Designing a minibinder for Xenopus apoptosis-associated speck-like protein containing a CARD

Target sequence: MGLQQSKMLPTKTADDLINKLPRSTLRETLVKTLEMLGRGQFNEFKERLSGWDVSPGYERIPMGSLQGADVGKVADLIIDYYKNSYGVKVTLGVLGAIGAKSAANHLEKIKEMSL

Starting binder: SSEAERAALEAEYDRLFRELFSAAFKYHALRAGAGGEEKERLLREHRRQARRIRRRLYRVIDRLEAQ

Here is the predicted structure of the unmutated complex.
């Protein structure tokens, strides 16, 4: 299936481009974002992530998978469970819920690819 | 060979995405320190560069999918 090239579709959204990101690039971005969290905030992030009210069709990441996980493993779990676009959306939501504004702003930069 | 051609296209795909990603992050950082008319100029320059990169990227995607 070829990509549609149409100027009349909604502008190439951040979602469309994020979904096309290579896994390694997205993973690196998530890791750098989560590395901005202090240890207490990172533990809070994992707890809030496991309880996140995800959209229909997605499953929550079990806390058992997140216990003891470092930033790399958490990034992998986010991508595995939620894929690119929804994974970014969930991560931003959880960062917002724990008050990690600097980390959330860092991750938001990815949306500038679509401008 | 077609394997070599596909590998070259996949490498170009990765390179173009990294270029676009880098441009987006650079623009975001620059606009944070800018106001008014400077911010508008930075946006126009970013949109021009990002559009050029995206055109190249979609051509590579089309070729990959044609294989």
């Amino acid at each position: 299936m070829g990509l549609q090239q149409s100027k009349m579709l909604p502008t190439k959204t951040a979602d469309d481009l994020i979904n096309k990101l290579p896994r390694s690039t997205l993973r690196e971005t998530l890791v750098k974002t989560l590395e901005m969290l202090g240890r207490g905030q990172f533990n809070e992030f994992k707890e809030r992530l496991s309880g996140w009210d995800v959209s229909p069709g997605y499953e929550r990441i079990p806390m058992g998978s997140l216990q003891g996980a470092d930033v790399g493993k958490v990034a992998d779990l986010i991508i595995d469970y939620y894929k690119n676009s929804y994974g970014v959306k969930v991560t931003l939501g959880v960062l917002g819920a724990i008050g990690a504004k600097s980390a959330a702003n860092h991750l938001e930069k990815i949306k500038e690819m679509s401008l | 060979s077609s394997e070599a051609e596909r590998a070259a296209l996949e490498a170009e795909y990765d390179r173009l995405f990294r270029e676009l990603f880098s441009a987006a992050f650079k623009y975001h950082a620059l606009r944070a320190g800018a106001g008014g008319e400077e911010k508008e100029r930075l946006l126009r320059e970013h949109r021009r560069q990002a559009r050029r990169i995206r055109r190249r990227l979609y051509r590579v995607i089309d070729r990959l999918e044609a294989q």

All structures here are computed, and every change in binding reflects a model's prediction of the interface rather than a measurement.

Design 1. Is H28F, in the binder's first helix, expected to be affinity-enhancing or affinity-reducing? Result: Expected to be strongly enhancing. The histidine lies against target K109 and hydrogen-bonds to E112. Phenylalanine gives up that bond but keeps K109 and adds target I110 and M113, whose nonpolar side chains probably suit its ring. The binder also shifts, bringing its D14 to target P22 and its L20 from target M113 to S114, so the gain may not be purely local. H28F is carried forward.

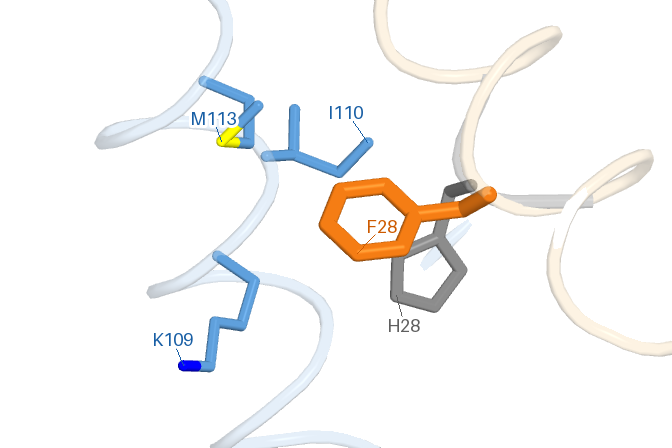
H28F beside target K109, I110 and M113, with the old binder laid onto the new pose; the old side chain is gray, the new one orange and the target's residues blue. Here and below, any dashes link polar atoms that lie close in one sampled model; the discussion ignores those that don't recur across predictions.

Design 2. In the computational model, do L20Q and F28T in the first helix, with H46Y in the second, tighten or loosen the complex? Result: They loosen it greatly relative to the best design so far, and are dropped. The model cannot place this binder reliably. Two hydrophobic side chains turn polar, and the histidine that hydrogen-bonds to the backbone of target M113 is replaced, but their effects cannot be separated.

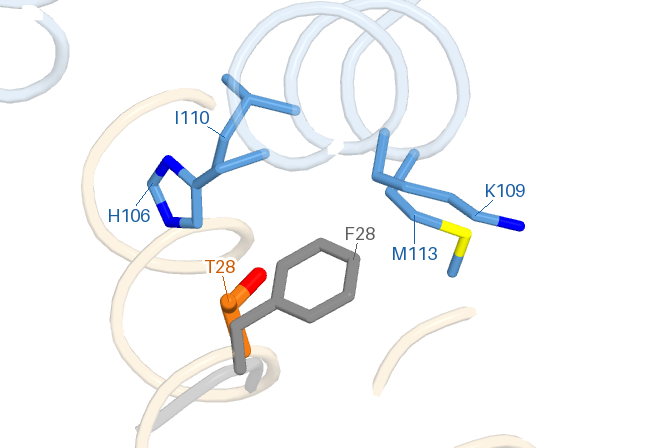
F28T beside target H106, K109, I110 and M113, with the variant laid onto the earlier design's pose.

Design 3. Does Y13M, in the first helix, confer improved predicted recognition of the target? Result: Yes, predicted recognition improves. Tyrosine touches target K20 and P22 and hydrogen-bonds to the K20 backbone, whereas methionine only rests against K20. Elsewhere, binder R54 takes over from binder H46 in bonding to the target's M113 backbone. A flexible side chain may let the helix settle better, though the contacts do not clearly explain the gain. Y13M joins H28F in the best design so far.

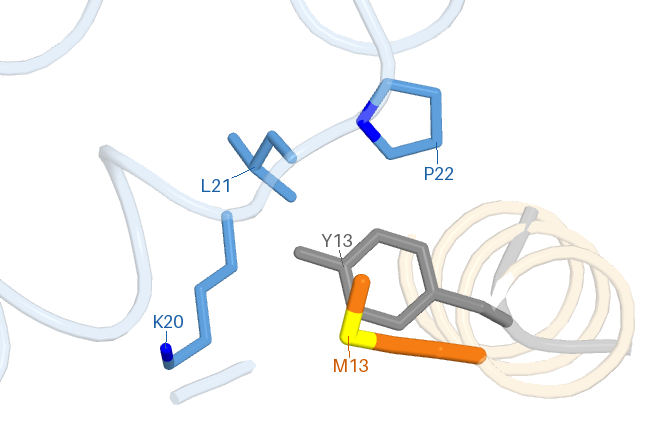
Y13M beside target K20, L21 and P22.

Design 4. Are F17I, A24T and Y27L, all in the first helix, expected to enhance or reduce affinity? Result: Expected to reduce it sharply, so none is kept. The pose moves, and isoleucine retains target L17 and L21 but loses the phenylalanine's contacts with K20 and P22. Threonine reaches target E112 and M113, while leucine loses the tyrosine's hold on M113. Removing two aromatic rings may be the cost, but no single replacement can be blamed.

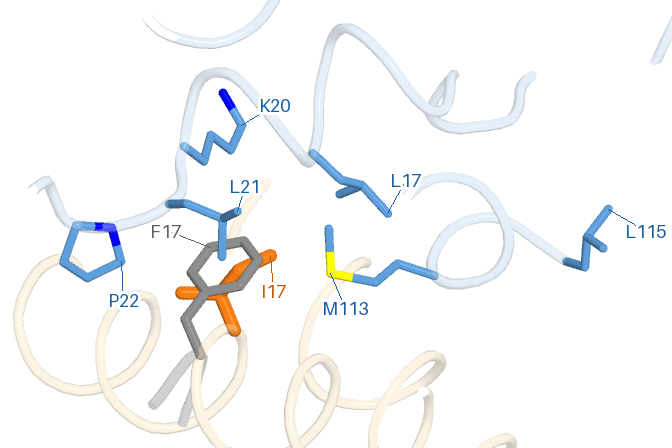
F17I beside target L17, K20, L21, P22, M113 and L115.

Design 5. Does F25D, in the first helix, tighten or loosen the modelled complex? Result: It loosens it greatly and is discarded. The phenylalanine spans target E28, T29, K32 and I110; with aspartate, no dependable pose emerges. A short, charged side chain probably cannot cover that surface, and E28 may repel it despite the nearby K32.

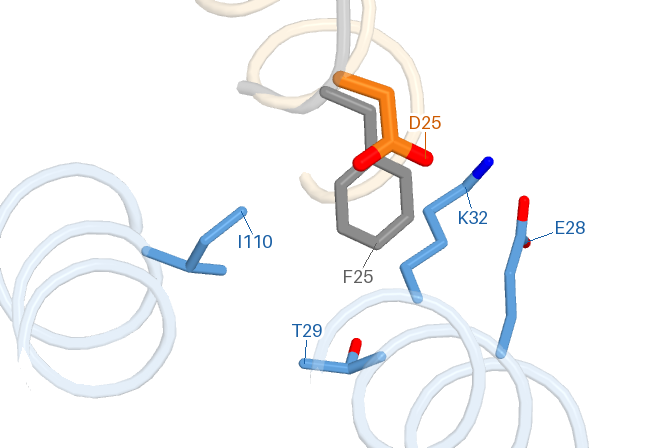
F25D beside target E28, T29, K32 and I110, with the variant laid onto the earlier design's pose.

Design 6. Is L20A, in the first helix, predicted to improve recognition? Result: No, predicted recognition is far worse, and leucine stays. Its only steady partner is target S114, yet with alanine the binder's placement becomes uncertain. That contact hardly explains so large a loss. Leucine may also fill space at the interface or support neighbouring binder side chains.

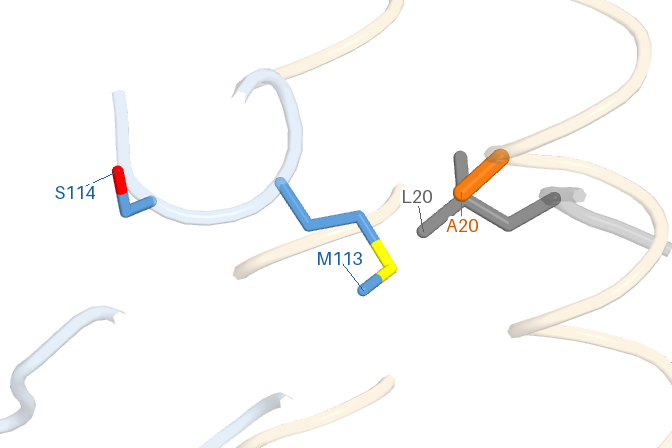
L20A beside target M113 and S114.

Design 7. Is F17M expected to be affinity-enhancing or affinity-reducing? Result: Expected to be strongly reducing, and it is not kept. Methionine meets the same target residues as phenylalanine: L17, K20, L21 and P22. The hydrogen bond to the target's M113 backbone passes from binder R54 back to H46. These contacts leave the loss unexplained, but a flat, rigid ring may fit this patch more closely than a flexible chain.

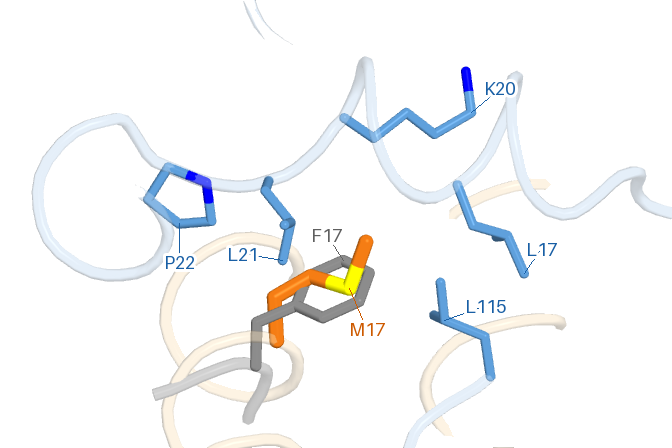
F17M beside target L17, K20, L21, P22 and L115.

Design 8. In the model, does F17V, with Y58W and E65D in the second helix, tighten or loosen the complex? Result: The complex loosens greatly, and all three are dropped. No reliable arrangement is found. Valine removes the ring at binder position 17, tryptophan enlarges a side chain that touches target L17, and aspartate shortens one that forms salt bridges with target K12 and K20. Any of them could contribute.

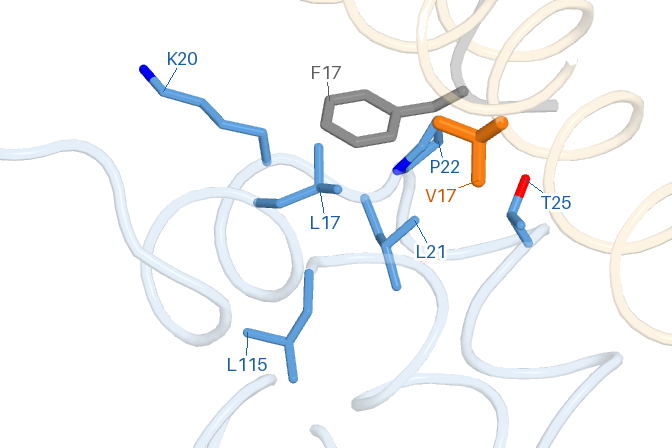
F17V beside target L17, K20, L21, P22, T25 and L115.

Design 9. Does L20D confer improved predicted recognition? Result: No, predicted recognition worsens severely, and the replacement is rejected. Aspartate could in principle hydrogen-bond to the leucine's partner, target S114, but the model finds no convincing pose. As with alanine, lost hydrophobic bulk is a plausible cause, perhaps compounded here by burying a charge.

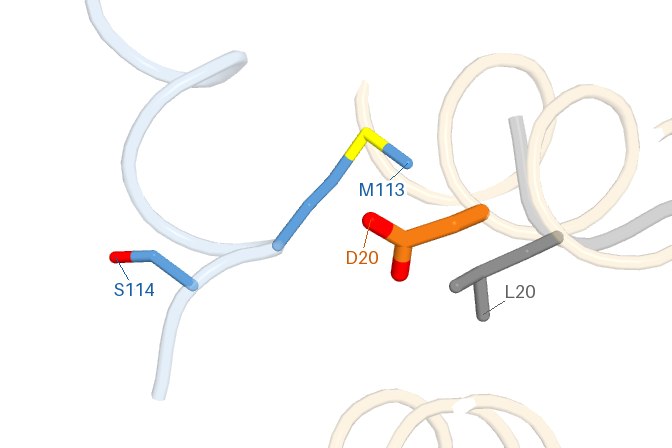
L20D beside target M113 and S114.

Design 10. Are D14M, F17R and L20F, all in the first helix, expected to enhance or reduce affinity? Result: Expected to reduce it greatly, so none is retained. The original residues together touch target L17, K20, L21, P22 and S114; the variant has no trustworthy pose. Arginine brings a positive charge to a largely nonpolar patch beside target K20, which could be enough, so the other two replacements cannot be judged separately.

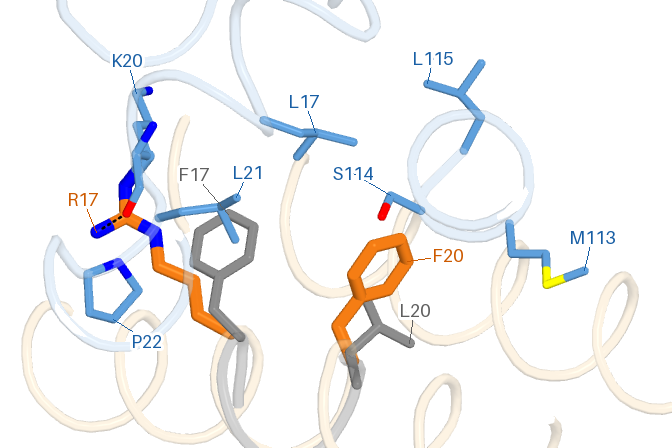
F17R and L20F beside target L17, K20, L21, P22, M113, S114 and L115.

Design 11. Does L20G tighten or loosen the computed complex? Result: It loosens it greatly, and leucine again stays. Glycine removes the side chain that meets target S114, and the binder can no longer be positioned with confidence. Glycine also tends to weaken helices, but helix-friendly alanine fares badly too, so the missing bulk is the likelier shared cause.

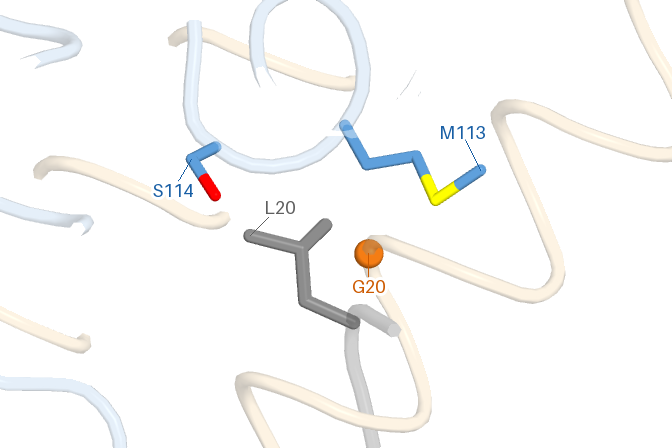
L20G beside target M113 and S114.

Design 12. Do F17I and F25D, with R54I in the second helix, improve predicted recognition? Result: No, it becomes far worse, and the set is discarded. The pose is unresolved. Two aromatic rings disappear, and isoleucine's side chain cannot make the arginine's hydrogen bonds to the backbone of target M113 and S114. F25D is already damaging alone, so this says little about binder position 54.

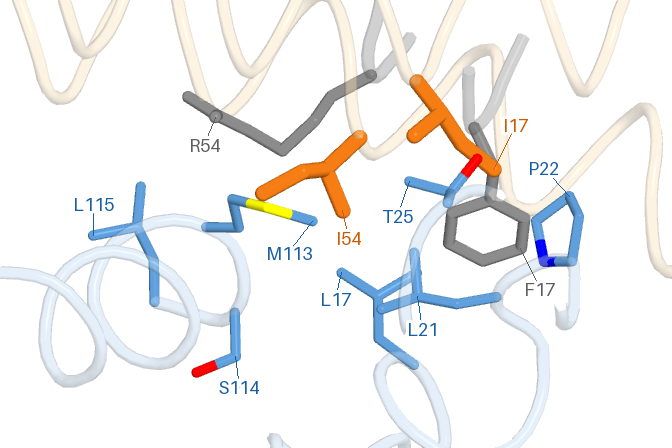
F17I and R54I beside target L17, L21, P22, T25, M113, S114 and L115.

Design 13. Are D14N and A23L in the first helix, with D62E in the second, expected to be affinity-enhancing or affinity-reducing? Result: Expected to be enhancing. Asparagine keeps the aspartate's contact with target P22, neither residue at binder position 23 touches the target consistently, and glutamate loses a salt bridge to target K12. The contacts do not explain the gain. A neutral side chain may suit the proline, or the helices may be more stable, but no replacement can take the credit alone. All three enter the best design so far.

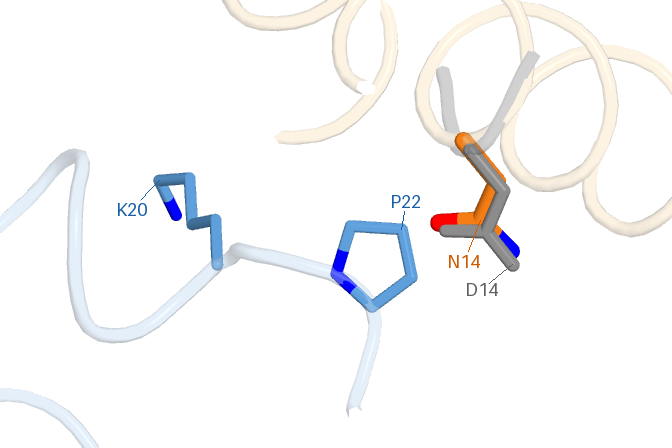
D14N beside target K20 and P22.

Design 14. In the model, does F21Y, in the first helix, tighten or loosen the complex? Result: It loosens it greatly and is dropped. Phenylalanine nestles among target L21, T25, I110, S114 and L115. Tyrosine keeps only I110 and picks up T29 as the binder shifts, pulling binder M13 off target K20 and binder L20 off target S114. The pocket probably has no room or polar partner for the added hydroxyl.

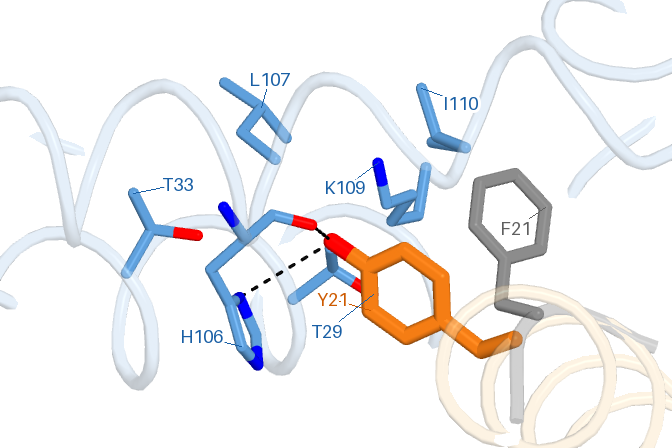
F21Y beside target T29, T33, H106, L107, K109 and I110, with the old binder laid onto the new pose.

Design 15. Do M13R, F17M and L20Y, all in the first helix, confer improved predicted recognition? Result: No, predicted recognition falls steeply, and none is adopted. The model gives no dependable placement. Arginine may be repelled by the methionine's partner, target K20, and tyrosine may crowd target S114. However, F17M is costly by itself and could account for the outcome.

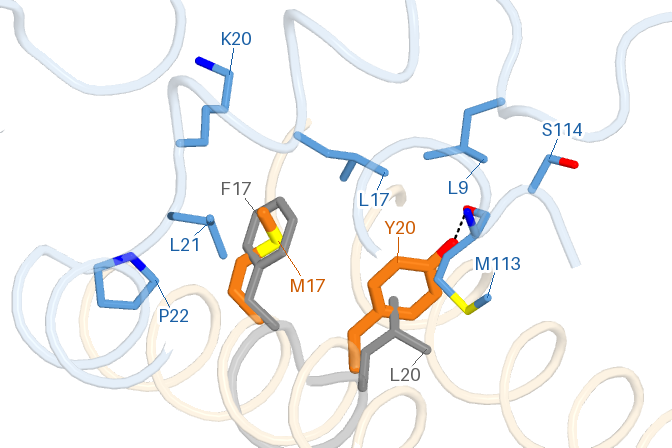
F17M and L20Y beside target L9, L17, K20, L21, P22, M113 and S114.

Design 16. Is R54Q, in the second helix, expected to enhance or reduce affinity? Result: Expected to do neither appreciably, so arginine stays. Glutamine keeps the hydrogen bond to the backbone of target S114 but loses the one to M113 and the contact with L115. This suggests that a neutral hydrogen-bond donor can serve here about as well as a charged one.

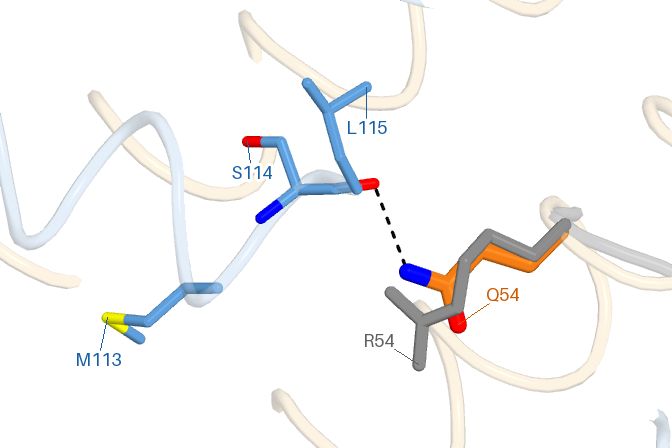
R54Q beside target M113, S114 and L115.

The best design overall is design 13, which carries Y13M, D14N, A23L, H28F and D62E. It has a confidently modelled interface and is predicted to bind far better than the starting binder.

Final binder: SSEAERAALEAEMNRLFRELFSLAFKYFALRAGAGGEEKERLLREHRRQARRIRRRLYRVIERLEAQ

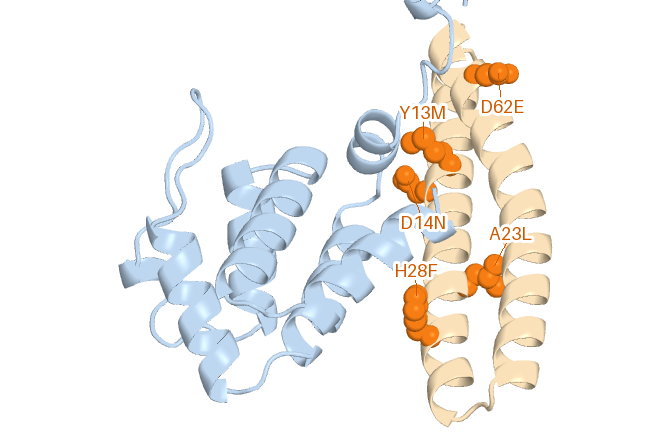
The whole final complex, with the target pale blue, the binder pale orange and the side chains that differ from the start as orange spheres.

What does this target want from a binder? The predictions favor a row of phenylalanines along the first helix. Binder F17 covers target L17, K20, L21 and P22; binder F21 sits among target L21, T25, I110, S114 and L115; binder F25 spans target E28, T29, K32 and I110; and binder F28 meets target H106, K109, I110 and M113. They also favor leucine at binder position 20 and methionine over tyrosine at 13, while N14, L23 and E62 are supported only as a group.

On the second helix, either arginine or glutamine at position 54 can bond to the target's backbone at S114. Binder Y58 touches target L17 and binder E65 pairs with target K12 and K20, though neither is tested alone. The predictions argue against replacing the ring at binder position 17, shrinking or charging position 20, adding a hydroxyl at 21, or placing an aspartate at 25.